Client: My target is an Acb2/Tad1 hairpin domain-containing protein, and my starting design is an 86-residue minibinder. How does it sit?

Target sequence: MTSTAPDNDLYAGLDERQRAELDRRCDYHPPADLATAERHARWRAAVKVLMAEAMRSLPPGRESSLVLTALDDALMYGNAAIARPPMPSARPAGH

Starting design: PPGETPAERYRRAVRIMDREFEELRQEFARDLAEWRRRADKGLRDGTMTEAEALRLLKAVAARTAQKLTDLAERYLRRAAGLEDNQ

In silico complex, binder last:
Amino acid sequence: MTSTAPDNDLYAGLDERQRAELDRRCDYHPPADLATAERHARWRAAVKVLMAEAMRSLPPGRESSLVLTALDDALMYGNAAIARPPMPSARPAGH
Amino acid sequence: PPGETPAERYRRAVRIMDREFEELRQEFARDLAEWRRRADKGLRDGTMTEAEALRLLKAVAARTAQKLTDLAERYLRRAAGLEDNQ
């Protein structure tokens, strides 16, 4: 596949037995649960890249802090959007 | 895309997200360099106040943060098969 996005091979470095154990423990897939963890990690990595750009481009102090704060807000928003369950509160027990 | 499996849809969504993010990163780097150039000149020439320079920087940061949020939402829609048809 494309290698433009580095990392994110969940099974990298695991042999066949380790992969089976991981799947057994986490069973019901969901690829949605693994995909959710991957989406959070990708989001954090993307924001980290942008913060590094800002730190390189701006002197330490007010200008840098202002931009980093805005990027922090985007990080929290994106993490919330990724984690947001479409939940009516009528469900009995959490899961 | 007609005939796309869910796995192909996911891989395509990741590919598009990676490309869109790289474009955003490059745009952000250019925007910061341009802001620095304008601010340095304007503060030196007296055509810009410090408050105005910070306001412009806030605008760069806000625009980039919004684009990053929009990118995340587009990615989530594409991965779930809810993307708009072009």

Consultant: It lays two helices against a mostly helical target surface. The first runs from the target's Glu38 and Arg42, past Leu50, to Ser57 and Leu58. The second returns across the target's Glu63 and Val67 toward Trp43, Tyr77 and Ile82. Every structure and outcome here is computed, with no binder made or tested.

Client: What does alanine 72 to asparagine do in the binder's second helix?

Consultant: It is predicted to be beneficial, and this mutant becomes the current lead. Both side chains rest against the target's Trp43. Asparagine may fill the space beside that ring better while offering a polar group, though the unchanged contact does not establish why.

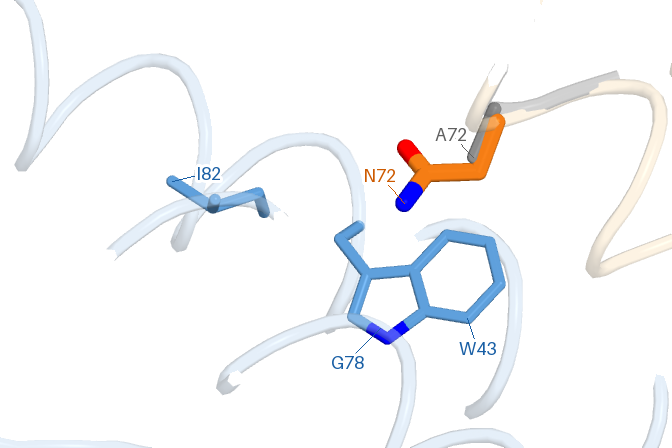
Alanine 72 to asparagine, with the old side chain gray, the new one orange, and the target's Trp43, Gly78 and Ile82 blue. These views use one predicted model apiece and draw its polar contacts as dashes; the text follows the consensus of the predictions, so the two can differ.

Client: And tryptophan 35 to lysine, in the first helix?

Consultant: That ranks far worse. Trp35 lies against the target's Leu58 and Glu63, whereas the mutant has no reliable placement. Lysine could in principle pair with the glutamate, but it probably cannot replace a broad ring covering the leucine.

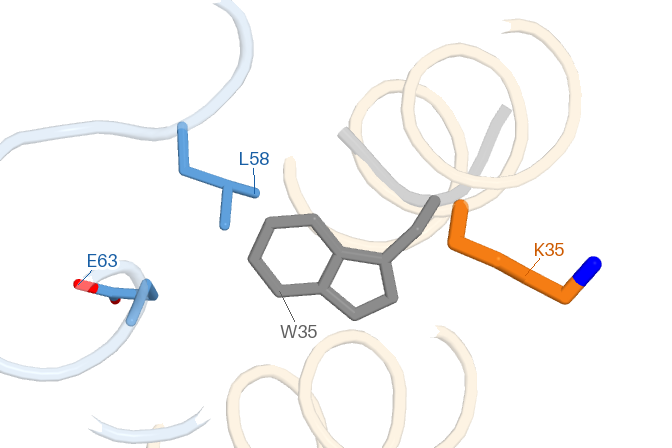
Tryptophan 35 to lysine, overlaid on the earlier design's pose beside the target's Leu58 and Glu63.

Client: What about glutamate 22 to valine together with alanine 61 to isoleucine?

Consultant: The pair is predicted to be strongly deleterious. In the current lead, Glu22 on the first helix makes no consistent target contact, while Ala61 on the second meets the target's Val67. The mutant's position is uncertain. Isoleucine may crowd a close approach, but either mutation could be responsible.

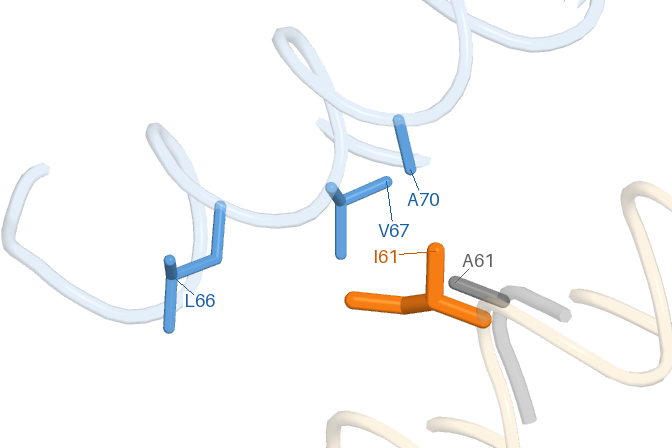
Alanine 61 to isoleucine near the target's Leu66, Val67 and Ala70.

Client: How does leucine 32 to phenylalanine fare?

Consultant: The modelled interaction gets much weaker. Leu32, on the first helix, nestles among the target's Glu53, Ala54, Ser57 and Leu58. No dependable arrangement emerges with phenylalanine, perhaps because its rigid ring is a poor shape for that niche.

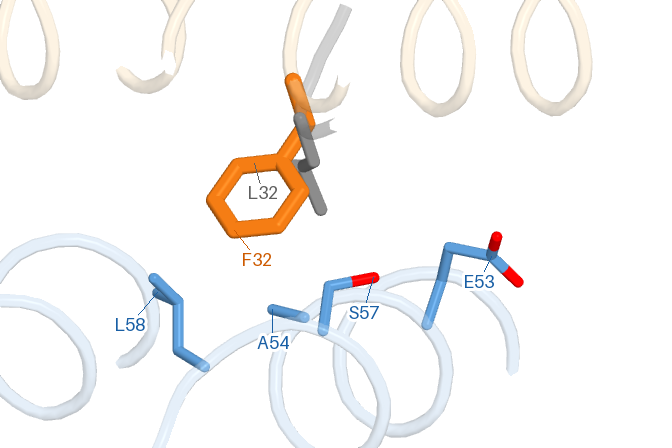
Leucine 32 to phenylalanine among the target's Glu53, Ala54, Ser57 and Leu58.

Client: One turn along, what about arginine 36 to methionine?

Consultant: It ranks worse. The binder's Arg36 donates a hydrogen bond to the backbone of the target's Ser57. Methionine's side chain cannot do that, which may explain why the mutant is not placed with confidence.

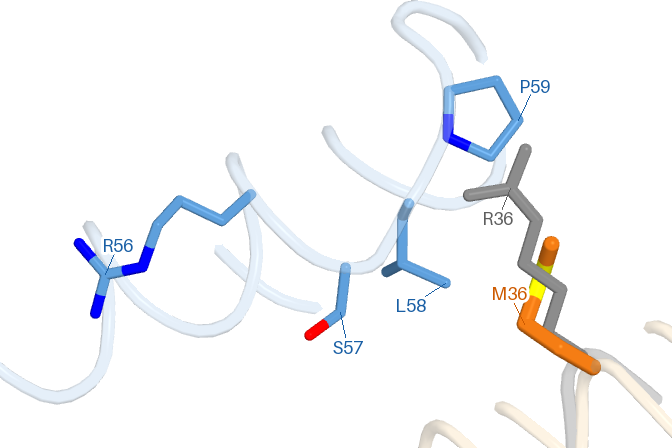
Arginine 36 to methionine beside the target's Ser57, Leu58 and Pro59.

Client: And leucine 68 to alanine, in the second helix?

Consultant: This is predicted to boost binding, and it joins Asn72 in the current lead. Leu68 touches the target's Trp43 and Leu50, while alanine keeps only Trp43. The binder's Phe21 also loses the target's Val49. Lost contacts do not explain a gain, but a smaller side chain may let the helix settle more comfortably.

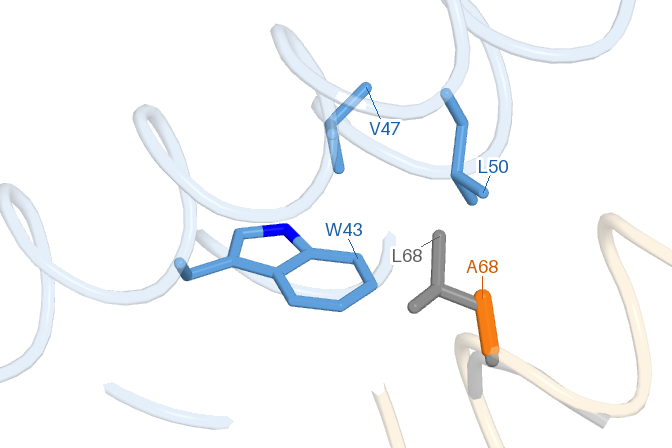
Leucine 68 to alanine near the target's Trp43, Val47 and Leu50.

Client: What happens with arginine 36 to phenylalanine?

Consultant: Predicted binding diminishes sharply. The side chain again cannot hydrogen-bond to the backbone of the target's Ser57, and the docking becomes uncertain. Together with methionine, this suggests that hydrophobic bulk is no substitute for that polar link.

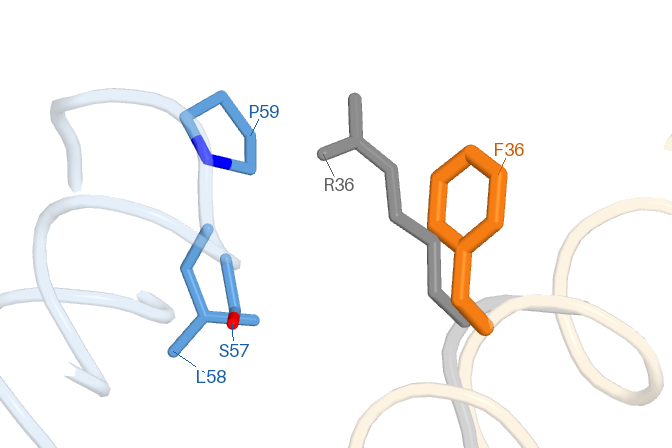
Arginine 36 to phenylalanine, overlaid on the earlier design's pose near the target's Ser57, Leu58 and Pro59.

Client: How about asparagine 72 to threonine plus glutamate 73 to arginine?

Consultant: That mutant ranks far worse. Thr72 keeps the contact with the target's Trp43. The binder's Glu73 has no stable partner in the current lead, while Arg73 lies against the target's Tyr77 and hydrogen-bonds to it. These contacts do not account for the drop, and neither mutation can be blamed alone.

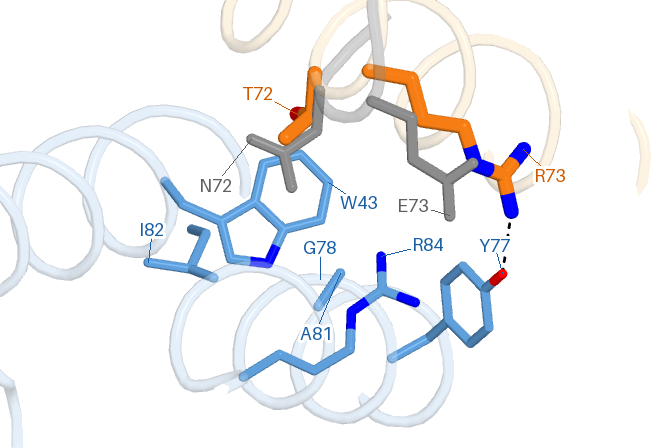
Asparagine 72 to threonine and glutamate 73 to arginine, with the target's Trp43, Tyr77 and Gly78.

Client: What does alanine 68 to valine give?

Consultant: It is predicted to be neutral, so Ala68 stays. Valine reaches the target's Leu50 as well as Trp43, and the binder's Phe21 regains the target's Val49. The extra packing brings no evident advantage.

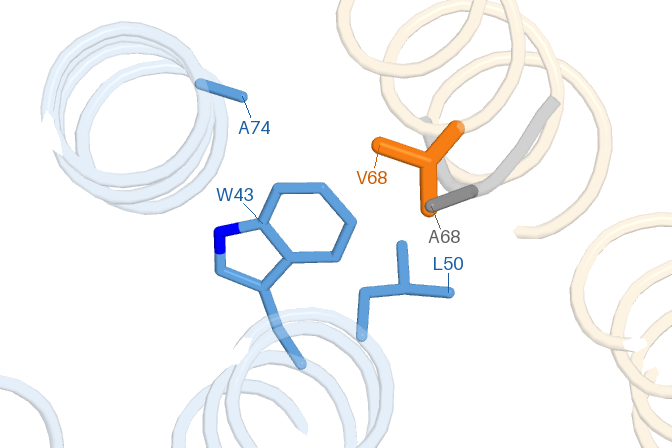
Alanine 68 to valine beside the target's Trp43, Leu50 and Ala74.

Client: And next door, threonine 69 to leucine?

Consultant: The modelled interaction gets stronger, and Leu69 enters the current lead. Threonine only grazes the target's Trp43 and Ala74, whereas leucine sits against both and against Tyr77. A longer, nonpolar side chain seems to suit this largely aromatic patch.

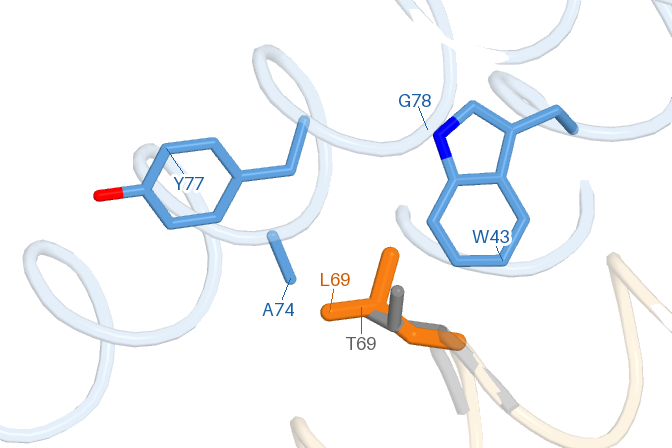
Threonine 69 to leucine among the target's Trp43, Ala74, Tyr77 and Gly78.

Client: Back in the first helix, what about valine 14 to alanine?

Consultant: It ranks about the same, and Val14 is retained. Either residue touches the target's Arg42, so valine's extra methyl groups appear dispensable. The binder's Tyr10 and Tyr75 pick up contacts with the target's Arg39, without a net predicted benefit.

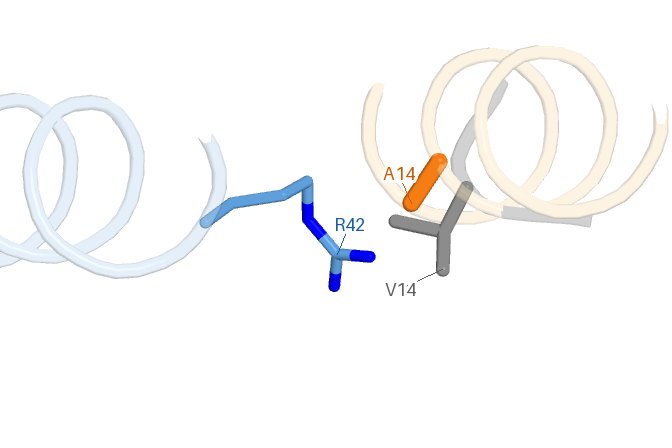
Valine 14 to alanine beside the target's Arg42.

Client: How does alanine 68 to valine fare in the current lead?

Consultant: Here it is predicted to be strongly deleterious. Ala68 contacts the target's Trp43, but the valine mutant has no trustworthy docked position. The only sequence difference from the earlier valine mutant is Leu69, so these binder neighbours may compete for room around the target's tryptophan. Tolerance in one background need not carry over to another.

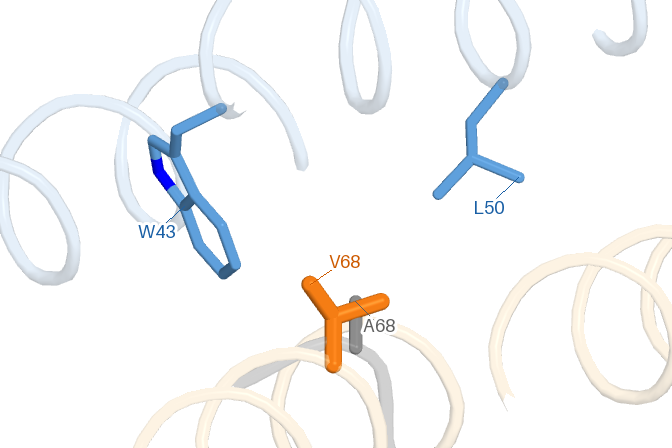
Alanine 68 to valine near the target's Trp43 and Leu50.

Client: What about tyrosine 10 to glutamate, early in the first helix?

Consultant: It ranks better and is carried forward. Tyr10 hydrogen-bonds to the target's Glu38, while Glu10 forms a salt bridge with the target's Arg39, a plausible source of the gain. Other contacts shift too. The binder's Met17 meets the target's Trp43, and its Asn72 hydrogen-bonds to the backbone of the target's Gly78, although its Asp18 loses a salt bridge with the target's Arg42.

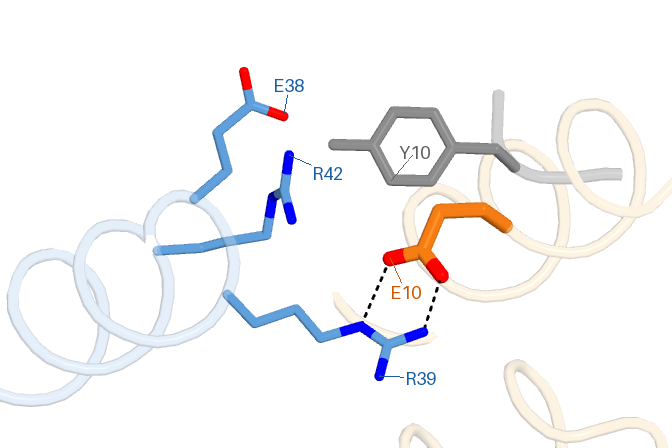
Tyrosine 10 to glutamate with the target's Glu38, Arg39 and Arg42.

Client: And glutamate 10 to leucine combined with alanine 61 to leucine?

Consultant: Together they are predicted to diminish binding greatly. No convincing placement remains. Leu10 cannot form the salt bridge to the target's Arg39, and Leu61 puts bulk where alanine meets the target's Val67. Both mutants that enlarge binder position 61 fare badly, but each carries another mutation, so crowding is only a suspicion.

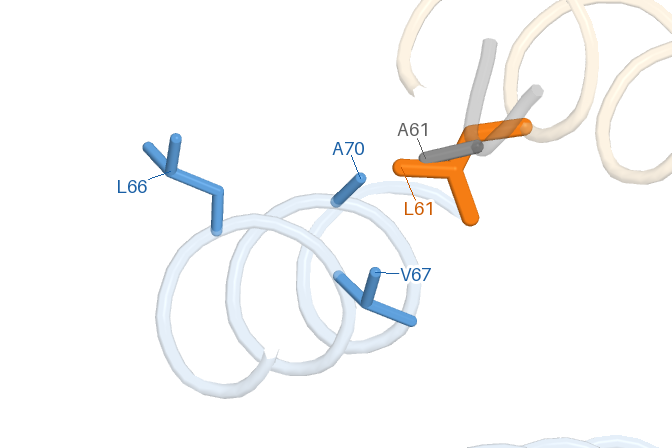
Alanine 61 to leucine near the target's Leu66, Val67 and Ala70.

Client: What does tryptophan 35 to phenylalanine do?

Consultant: The modelled interaction is essentially unchanged, and Trp35 stays. Phenylalanine keeps the contacts with the target's Leu58 and Glu63, while the binder's Leu32 trades the target's Leu58 for Ala54. Set beside lysine, this suggests that an aromatic face matters more than the particular ring.

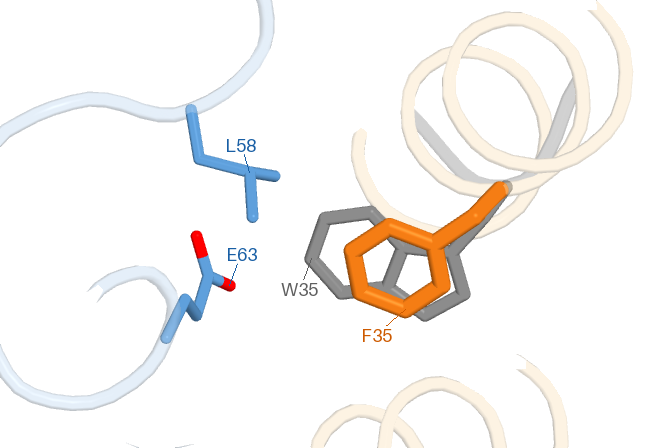
Tryptophan 35 to phenylalanine beside the target's Leu58 and Glu63.

Client: How about asparagine 72 to arginine with alanine 79 to tryptophan, both in the second helix?

Consultant: This mutant ranks far worse. Arg72 preserves the contacts with the target's Trp43 and Gly78 backbone, and Trp79 leans on the target's Arg39, which alanine only brushes. However, that arginine loses its salt bridge to the binder's Glu10 and its hydrogen bond to the binder's Tyr75. The added bulk may disrupt these polar links, though the mutations' effects cannot be separated.

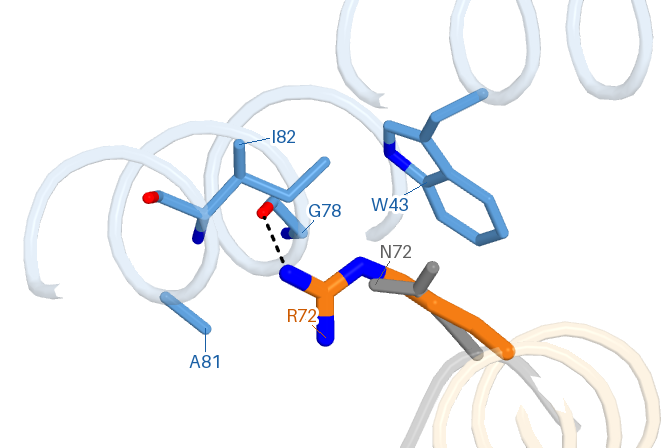
Asparagine 72 to arginine among the target's Trp43, Gly78, Ala81 and Ile82.

Client: And alanine 68 to tyrosine?

Consultant: The modelled interaction becomes far weaker. Ala68 only skims the target's Trp43 and Leu50 in the current lead. Tyrosine presses on both, plus Ala46 and Val47, and hydrogen-bonds to the Ala46 backbone. Meanwhile, the binder's Met17 and Phe21 lose the target's Trp43 and Leu50, respectively. The ring probably makes its contacts at the first helix's expense.

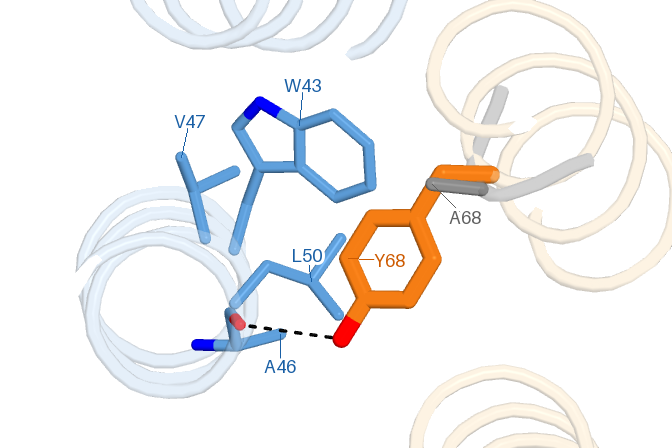
Alanine 68 to tyrosine with the target's Trp43, Ala46, Val47 and Leu50.

Client: What about valine 14 to alanine together with methionine 17 to phenylalanine?

Consultant: The pair is predicted to be beneficial, and both enter the current lead. Met17 touches the target's Trp43, whereas Phe17 spans Arg42, Trp43 and Ala46. Ala14 stays against the target's Arg42, which regains its salt bridge with the binder's Asp18. Since Ala14 alone is neutral in an earlier background, the ring is the likelier contributor, though alanine may make room for it.

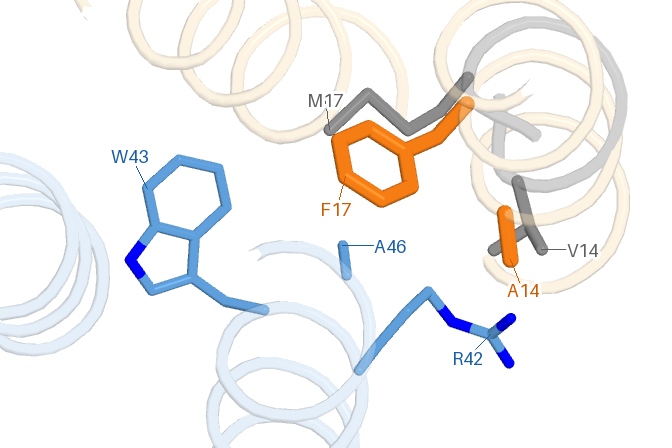
Methionine 17 to phenylalanine and valine 14 to alanine beside the target's Arg42, Trp43 and Ala46.

Client: Which design ranks best overall?

Consultant: That mutant does. It ranks far better than the start and has a confidently predicted interface. It differs from the start by carrying Glu10, Ala14, Phe17, Ala68, Leu69 and Asn72.

Its sequence is: PPGETPAERERRAARIFDREFEELRQEFARDLAEWRRRADKGLRDGTMTEAEALRLLKAVAARTAQKALDLNERYLRRAAGLEDNQ

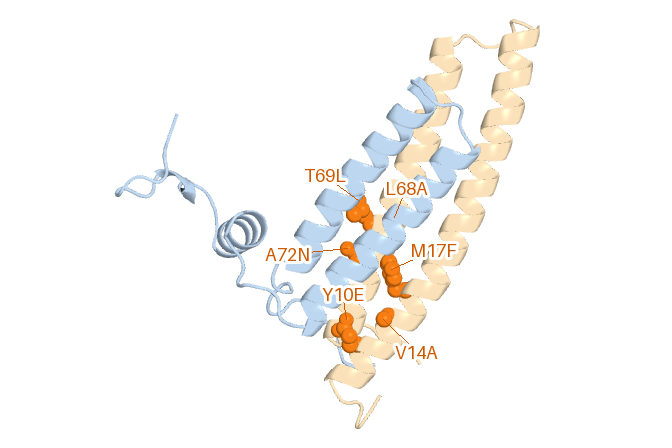
The whole final complex, with the target pale blue, the binder pale orange, and side chains that differ from the start as orange spheres.

Client: So what does this target want from a binder?

Consultant: The predictions favor well-fitted packing around the target's Trp43. On the binder, that means an aromatic ring at 17 alongside alanine at 14, a small residue at 68, leucine at 69, and asparagine at 72, which can also reach the backbone of the target's Gly78. Nearby, they favor glutamate at binder position 10, facing the target's Arg39.

At the other end, they favor leucine at binder position 32, an aromatic residue at 35 over the target's Leu58, and arginine at 36 to hydrogen-bond with the backbone of the target's Ser57. The binder's Phe21, Phe28, Leu54, Leu57 and Leu76 supply further hydrophobic contact, and its Asp18, Arg25 and Glu50 pair with the target's Arg42, Glu53 and Arg62, though no mutant probes those positions.

On the binder, the predictions argue against phenylalanine at 32, lysine at 35, nonpolar replacements at 36, and bulk at 68, especially beside Leu69. Keeping Ala61 small also looks prudent, on less direct evidence. Throughout, they favor side chains that fit without displacing their neighbours, since a mutant can add contacts and still rank far worse.